# Reviewing a minibinder against a Streptomyces DUF6415 protein

The starting design, an 83-residue minibinder, laid three strands and a loop against a DUF6415 family natural product biosynthesis protein from Streptomyces. All structures and binding outcomes here were computed, not measured.

Target sequence: MTSTPPEAAATQGPDVPPDGDQRPVDVETIRASIAEAHRLRGLAATDAELLDVTAALRGHIAVLLPDVQAATDELWHGSLEWSRRSGRLSGIRAQCDQKVGAGKLASYVQVNQLQRDCEWLLTDYEARQK

Starting binder: MKLEELIAETFKQAKLHARPGERAALEVNTDEKGNVTISVAAFDEEDEMTASSKFPVPKGASDEAVDAVHEKMLREIGGFKEQ

Predicted starting complex, target first:
């Protein structure tokens, strides 16, 4: 039995330039979407409102997730903190990719879960800004 | 445990962990591939949702996989009053 040598991913680029003082994350817009999700807990939302806030929260999660994942990857991979954070991030990816059925309760629950995930990510992002 | 048992237990636990005067609601949906999602929430007297969770169960999940979802359900619904 012979093994095929792996194709080397020749470019390991550890020197991705930092953003410096650039802050591409629009925290105020993310907070507005979180606030809108809170408002919709009252069950008077239209389908259009639910769809709009769902799309916005997914977009915000997509912006925040790489930053929080990178910070998590810096932790010791044997630590409980790394394990807990990695599990949370995996759940957020799965939830964000999940297509939920057309039920009305399912739609409100999805918005609430996205809001909580988005807020968790934002809090972590902000805690690391100084 | 069986999926139908998980569904019933989820609703029982939501009722137990809702605050006094709140009501619980449960919705179960399947997707086109047969995967199940259990959505559950508590609402206050003004019909504002105060707590919620969802539990996906893949098509054909073994009894052991459903037991794992049951353990997650107990932890998450047990925290409803803290949401």
């Amino acid at each position: 039995m012979t093994s095929t040598p792996p194709e080397a991913a020749a470019t390991q680029g550890p020197d991705v330039p930092p953003d410096g003082d650039q802050r591409p994350v629009d925290v105020e817009t993310i907070r507005a979407s979180i606030a809108e999700a809170h408002r919709l807990r009252g069950l008077a939302a239209t389908d259009a409102e639910l769809l709009d806030v769902t799309a916005a929260l997914r977009g915000h999660i997509a912006v925040l997730l790489p930053d929080v994942q990178a910070a998590t990857d810096e932790l010791w991979h044997g630590s409980l903190e790394w394990s807990r954070r990695s599990g949370r991030l995996s759940g957020i990816r799965a939830q964000c990719d999940q297509k939920v059925g057309a039920g009305k309760l399912a739609s409100y629950v999805q918005v609430n879960q996205l809001q909580r995930d988005c807020e968790w990510l934002l809090t972590d992002y902000e805690a690391r800004q100084k | 445990m069986k999926l139908e048992e998980l569904i019933a237990e989820t609703f029982k636990q939501a009722k137990l962990h809702a605050r006094p005067g709140e009501r619980a609601a449960l919705e179960v949906n399947t997707d086109e591939k047969g995967n199940v999602t259990i959505s559950v929430a508590a609402f206050d007297e003004e019909d504002e949702m105060t707590a919620s969770s969802k539990f996906p169960v893949p098509k054909g999940a073994s009894d052991e996989a459903v037991d794992a979802v049951h353990e997650k359900m107990l932890r998450e619904i047990g925290g409803f009053k803290e949401q």

The binder's Glu27, Ser39, Phe43 and Ser52 covered a target helix bearing Leu105, Ala106, Val109 and Asn112. From the binder's loop, Met49 made a backbone hydrogen bond with target Arg41. Each mutant was built on the best design so far, called the parent.

## p.Ala25Leu, p.Asn29Asp and p.Asp47Asn

Binder Ala25 grazed target Leu105, Asn29 lay near target Gly103 and Ala106, and Asp47 skirted target Arg41 to Leu43. With these edits applied, predicted binding weakened sharply. No reliable pose emerged; leucine may have crowded target Leu105, though its effect was not isolated.

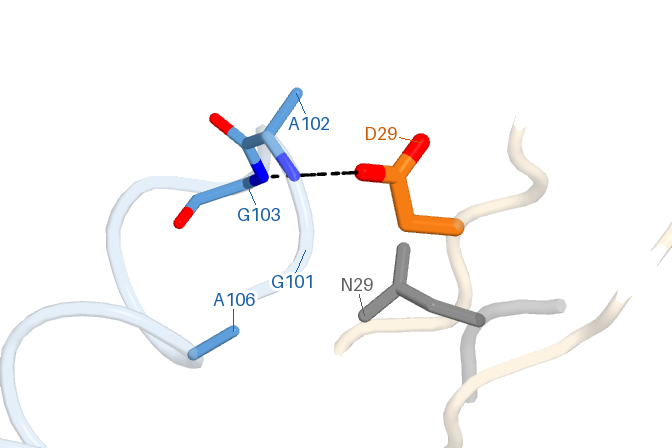
The p.Asn29Asp site, with the old side chain gray, the new one orange, and target residues including Gly103 and Ala106 blue. Here and below, any dashes link polar atoms that lie close in one sampled model; only those that persist from model to model count as bonds in the text.

## p.Ala25Val, p.Phe43Tyr and p.Asp47Ile

On the binder's second strand, Phe43 rested against target Leu43 and Leu105, while Ala25 and Asp47 made only glancing contact. Judged against the parent, this mutant's predicted hold was far looser. It could not be placed confidently, perhaps because a hydroxyl or a branched valine fitted poorly beside those leucines.

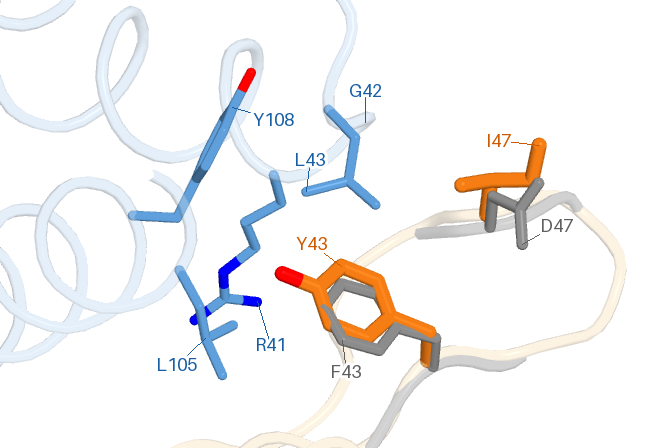
Edits p.Asp47Ile and p.Phe43Tyr, overlaid on the parent's pose near target Arg41, Leu43 and Leu105.

## p.Ala41Trp and p.Ser52Tyr

Binder Ala41 brushed target Leu105 and Val109; Ser52, on the third strand, touched that valine and hydrogen-bonded to target Asn112. The mutant's modelled binding was greatly diminished. No dependable complex formed, suggesting too little room for two large rings between sheet and helix.

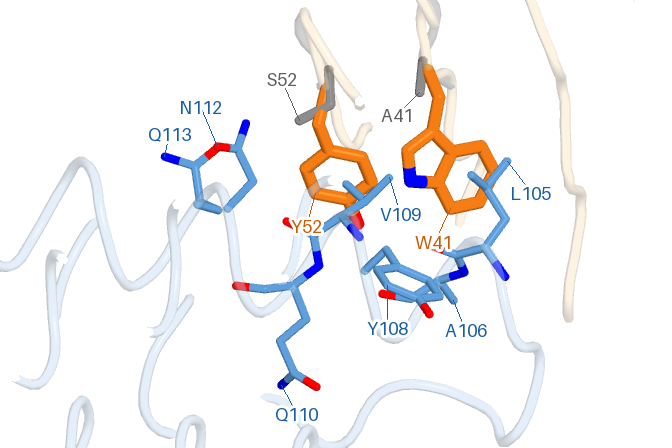
Edits p.Ser52Tyr and p.Ala41Trp, overlaid on the parent's pose near target Leu105, Val109 and Asn112.

## p.Phe43His and p.Pro56Met

Binder Phe43 spanned target Leu43 and Leu105, and Pro56 scarcely reached target Gln98. With both replaced, predicted binding persisted about unchanged, and the parent stayed. His43 retained only target Leu43, while binder Met49 gained target Val109, possibly offsetting the loss.

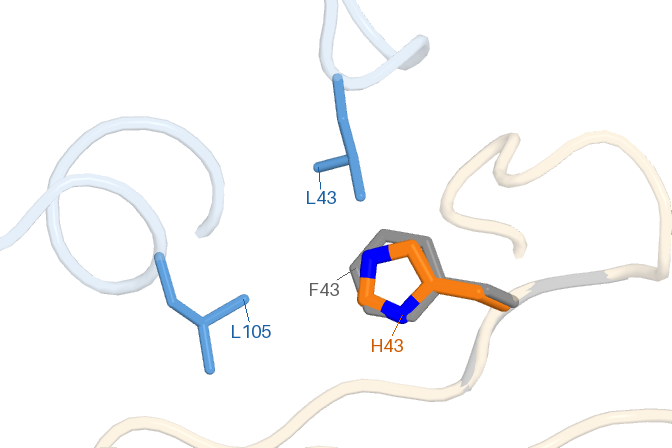
Edit p.Phe43His beside target Leu43 and Leu105.

## p.Ser39Tyr, p.Asp47Asn and p.Met49Leu

Binder Ser39, on the second strand, met target Ala106 and Val109. In the loop, Asp47 was barely engaged, while Met49 lay against target Arg41, Tyr108 and Asn112. The mutant's predicted hold was firmer than the parent's, and all three edits were carried forward.

Tyr39 and Leu49 kept their predecessors' partners, and Asn47 settled against target Leu43 with a backbone-to-backbone hydrogen bond. Binder Ala25 now packed against target Leu105 and Thr37 bonded to target Gln98, though Glu48 slipped off target Arg41. A better-seated loop and a broader aromatic surface may both have helped.

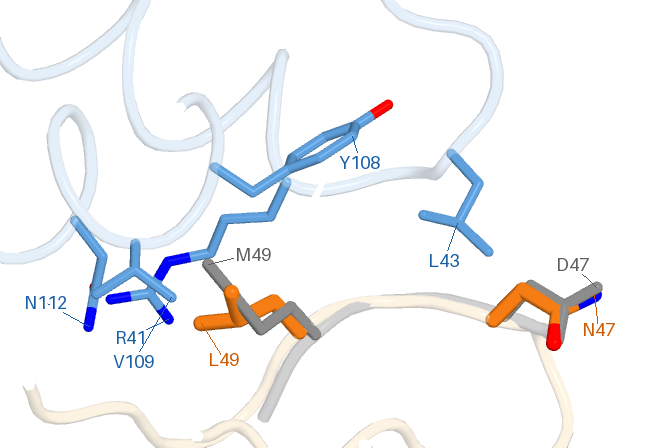
Edits p.Met49Leu and p.Asp47Asn beside target Arg41, Leu43, Tyr108 and Asn112.

## p.Glu4Ser, p.Val36Ala and p.Ser53Ala

Binder Glu4, in the first helix, and Val36, on the second strand, had no lasting target contact; Ser53 skimmed target Val109. Computed binding was preserved, and the edits were not kept. The smaller replacements were equally uninvolved, consistent with peripheral positions.

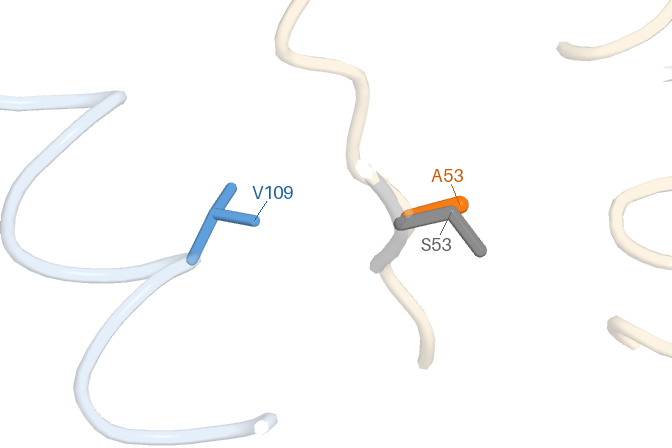
Edit p.Ser53Ala beside target Val109.

## p.Glu27Phe and p.Ser53Val

On the binder's first strand, Glu27 hydrogen-bonded to the backbone of target Leu105 and Ala106, whereas Ser53 was marginal. With these edits, expected binding fell steeply, leaving no trustworthy pose. Glutamate probably capped exposed amides at the start of the target helix, which phenylalanine cannot do.

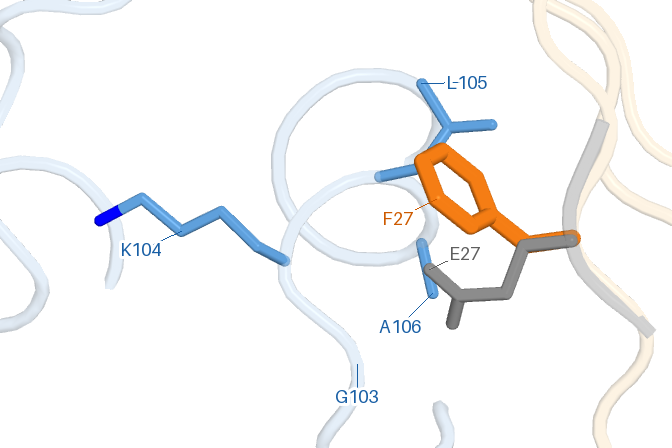
Edit p.Glu27Phe, overlaid on the parent's pose near target Gly103 to Ala106.

## p.Tyr39Phe, p.Ala41Glu and p.Ser52Ile

All three binder residues bordered target Val109, with Ser52 also bonding to target Asn112. Against the parent, the modelled hold was much looser, and the placement was uncertain. Removing two hydroxyls or putting a charge beside nonpolar residues could each have contributed.

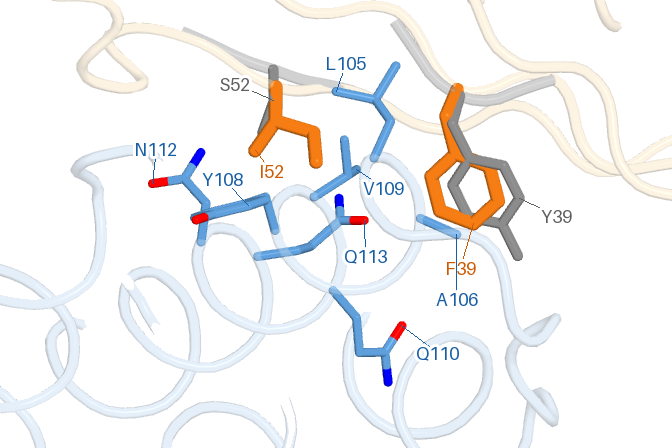
Edits p.Tyr39Phe and p.Ser52Ile, overlaid on the parent's pose near target Ala106, Val109 and Asn112.

## p.Tyr39His and p.Leu49Met

Binder Tyr39 covered target Ala106 and Val109, and Leu49 nestled among target Arg41, Tyr108 and Asn112. This mutant's predicted binding was greatly diminished. Both replacements kept those partners, but binder Ala25 lost target Leu105 and Thr37 lost target Gln98, suggesting that the sheet sat less well.

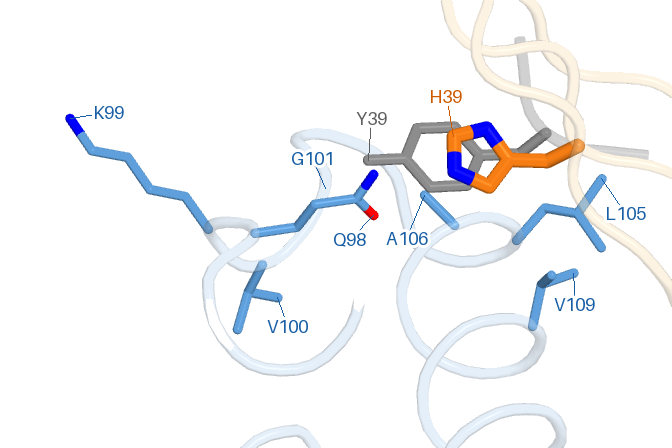
Edit p.Tyr39His near target Gln98, Ala106 and Val109.

## p.Glu27Leu, p.Thr37Tyr and p.Gln83Asp

Binder Glu27 bonded to the target helix's backbone, Thr37 bonded to target Gln98, and terminal Gln83 leaned on target Arg116. Once they were replaced, predicted binding weakened severely. Leu27 touched target Leu105 and Ala106 without hydrogen bonds, Tyr37 and Asp83 found no steady partners, and binder Phe43 left target Leu43. Nonpolar contact apparently could not replace the polar links.

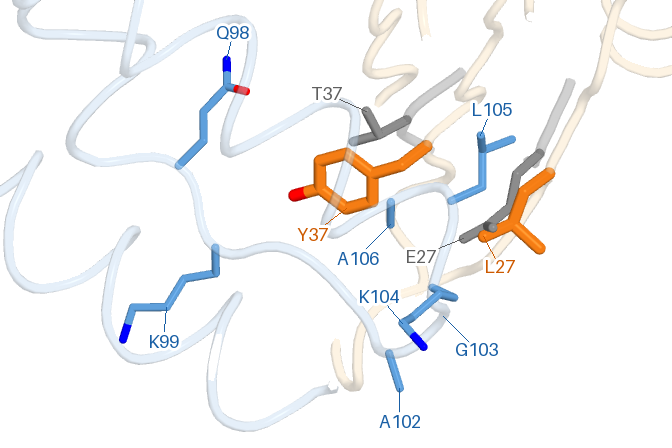
Edits p.Glu27Leu and p.Thr37Tyr near target Gln98, Leu105 and Ala106.

## p.Glu27Ile, p.Ala41Leu and p.Phe43Asn

These three binder positions surrounded target Leu105, with Ala41 touching it only lightly. The mutant's computed hold was far looser than the parent's. No convincing pose remained, plausibly because hydrogen bonds and aromatic packing were removed while bulk was added between them.

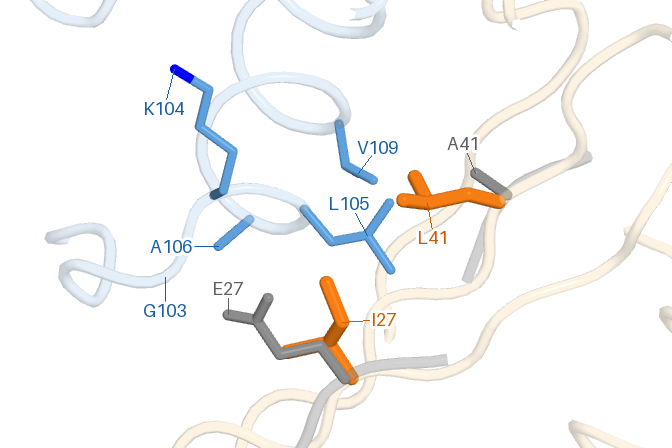
Edits p.Glu27Ile and p.Ala41Leu, overlaid on the parent's pose near target Leu105, Ala106 and Val109.

## p.Ala41Glu and p.Leu49Met

Binder Ala41 faced target Leu105 and Val109, while Leu49 held the loop against target Arg41. Modelled binding was sharply diminished, with no reliable placement. Since methionine had allowed a pose in other designs, burying glutamate's charge was the likelier cause.

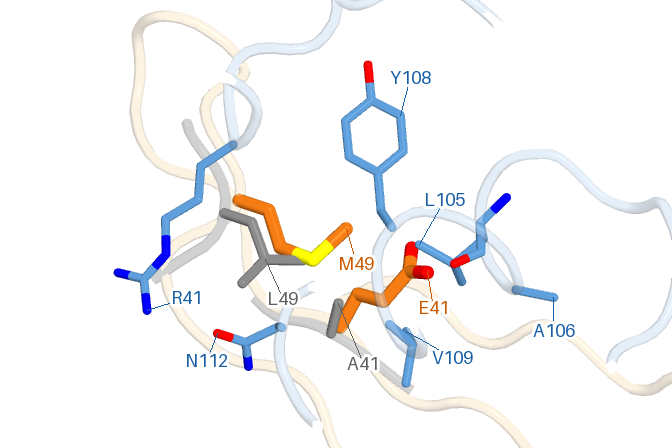
Edits p.Leu49Met and p.Ala41Glu, overlaid on the parent's pose near target Arg41, Leu105 and Val109.

## p.Glu27Ala, p.Ala41Gly and p.Leu49Ile

Binder Glu27 and Ala41 flanked target Leu105, and Leu49 reached target Asn112. With these edits applied, expected binding dropped greatly. Ala27 lost the backbone bonds, Gly41 only grazed target Leu105, and Ile49 no longer reached target Asn112. New contacts from binder Asn29 to target Ala102 and binder Glu48 to target Arg41 seemingly could not compensate.

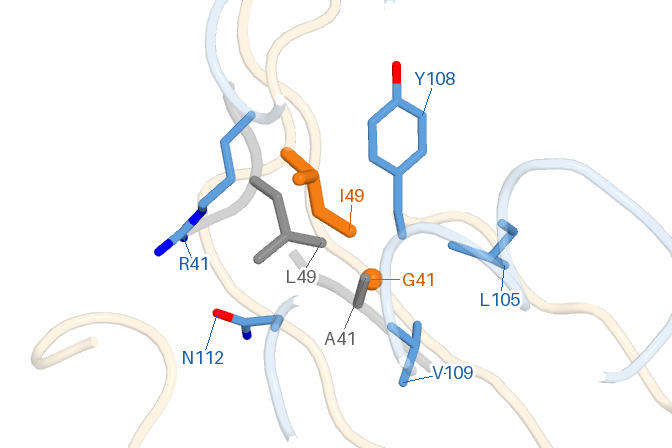
Edits p.Leu49Ile and p.Ala41Gly near target Arg41, Leu105 and Asn112.

## p.Arg23Tyr and p.Glu48Ile

Binder Arg23, on the first strand, brushed target Leu43, and Glu48 hovered by target Arg41 and Gly42. Judged against the parent, the predicted hold was firmer, so both edits were kept. Tyr23 remained marginal, Ile48 packed against target Arg41, and binder Gln83 gained a hydrogen bond to target Asn112. Isoleucine may have suited the arginine's nonpolar stem, although neither edit was tested alone.

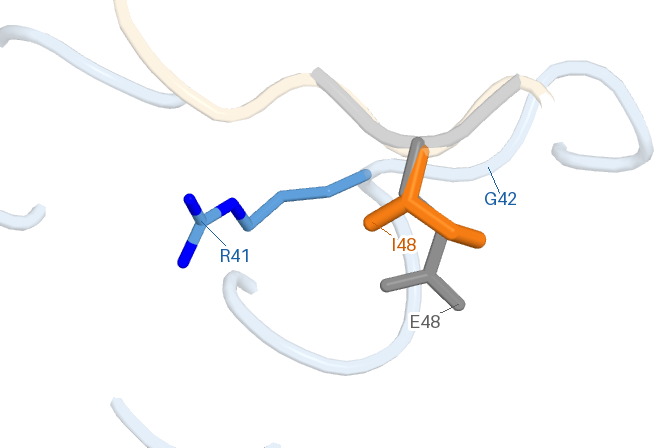
Edit p.Glu48Ile beside target Arg41 and Gly42.

## p.Thr30Val and p.Lys54Asn

Binder Thr30 had no stable target contact, while Lys54, on the third strand, touched and hydrogen-bonded to target Gln98. Predicted binding was enhanced, and this mutant became the parent.

Val30 stayed off the interface, and Asn54 bonded to both target Gln95 and Gln98. Binder Tyr39 gained packing with target Gln110 but lost a bond to target Gly101's backbone, and Thr37 released target Gln98. An amide that both donates and accepts hydrogen bonds may have suited the paired glutamines, while valine may have steadied the first strand.

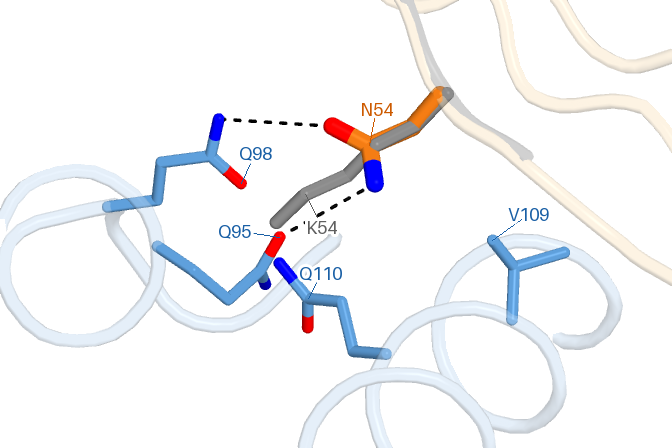
Edit p.Lys54Asn beside target Gln95 and Gln98.

## p.Leu26Tyr and p.Leu49Pro

Binder Leu26 hardly met target Leu105, whereas Leu49 held target Arg41 through both packing and backbone bonds. With the pair replaced, computed binding weakened drastically, and no credible pose was found. Proline lacks a backbone amide hydrogen and may have broken the loop's pairing.

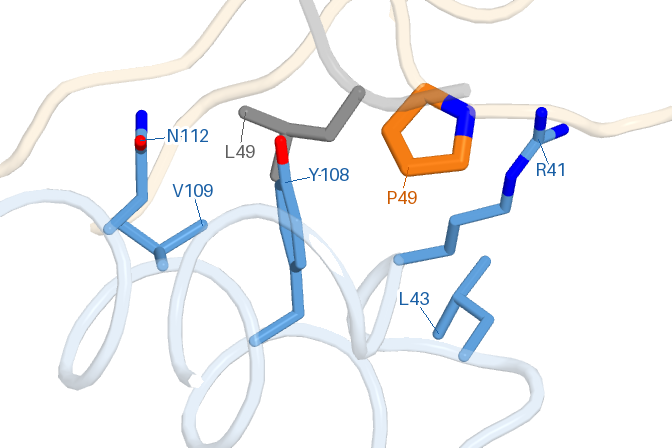
Edit p.Leu49Pro near target Arg41, Tyr108 and Asn112.

## p.Ala25Tyr and p.Leu49Glu

Binder Ala25 sat against target Leu105, and Leu49 against target Arg41, Tyr108 and Asn112. Compared with the parent, the modelled hold was far looser, without a settled pose. Tyrosine probably crowded a tight site, and glutamate may have been a poor packing substitute despite the nearby arginine.

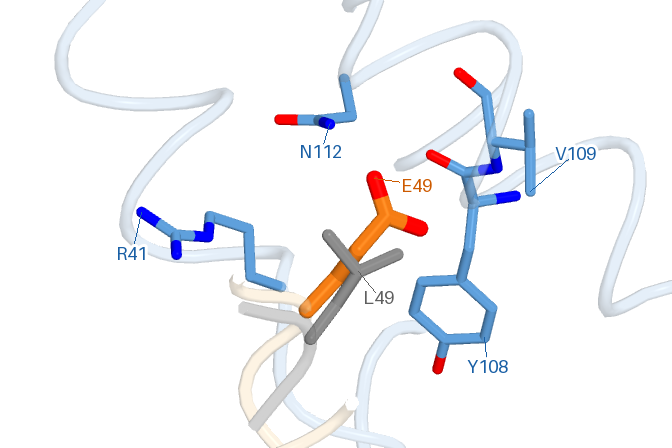
Edit p.Leu49Glu, overlaid on the parent's pose near target Arg41, Tyr108 and Asn112.

## p.Ser53Leu and p.Pro56Gln

On the binder's third strand, Ser53 skimmed target Val109 and Pro56 skimmed target Gln98. The mutant's predicted binding was diminished. Both replacements stayed peripheral, while binder Tyr39 gained a hydrogen bond to target Gln110 and Asn54 met target Val109. These contacts did not explain the decline.

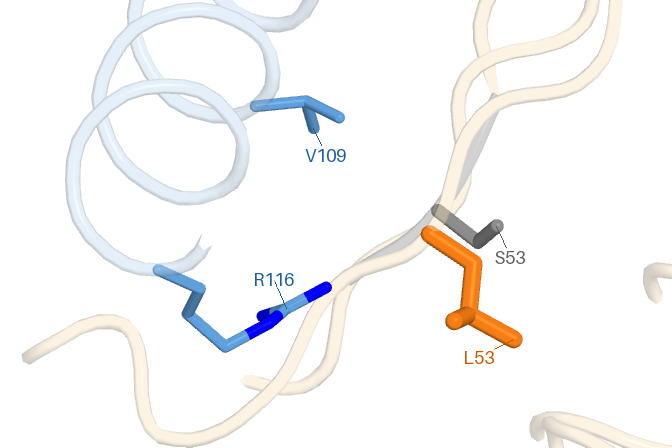
Edit p.Ser53Leu near target Val109 and Arg116.

## The resulting design and the target's preferences

The best design carried p.Arg23Tyr, p.Thr30Val, p.Ser39Tyr, p.Asp47Asn, p.Glu48Ile, p.Met49Leu and p.Lys54Asn. Its predicted binding was far better than the starting design's, and its confidently modelled interface included a salt bridge from binder Glu32 to target Lys99.

Final binder: MKLEELIAETFKQAKLHARPGEYAALEVNVDEKGNVTIYVAAFDEENILTASSNFPVPKGASDEAVDAVHEKMLREIGGFKEQ

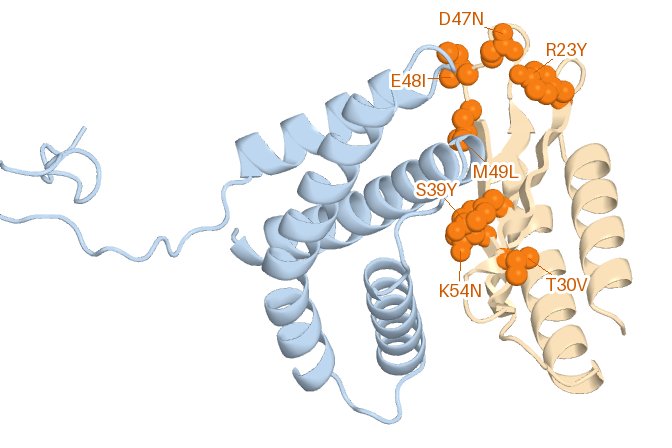
The final complex, with the target pale blue, the binder pale orange and side chains changed from the start as orange spheres.

Along the target helix, the predictions favored a binder with glutamate at 27 to bond to the backbone, tyrosine at 39 for packing, and small residues at 25, 41 and 52, the last a hydrogen-bonding serine. A ring at binder position 43 covered target Leu43. In the binder's loop, they favored Asn47, Ile48 and Leu49, combining backbone pairing with packing around target Arg41 and Leu43. Neutral amides at binder positions 54 and 83 supplied further hydrogen bonds.

The predictions disfavored mutants that replaced binder Glu27 or Leu49, enlarged Ala25 or Ser52, or put bulk or charge at position 41. Because every mutant combined edits, these single-position preferences remain inferences.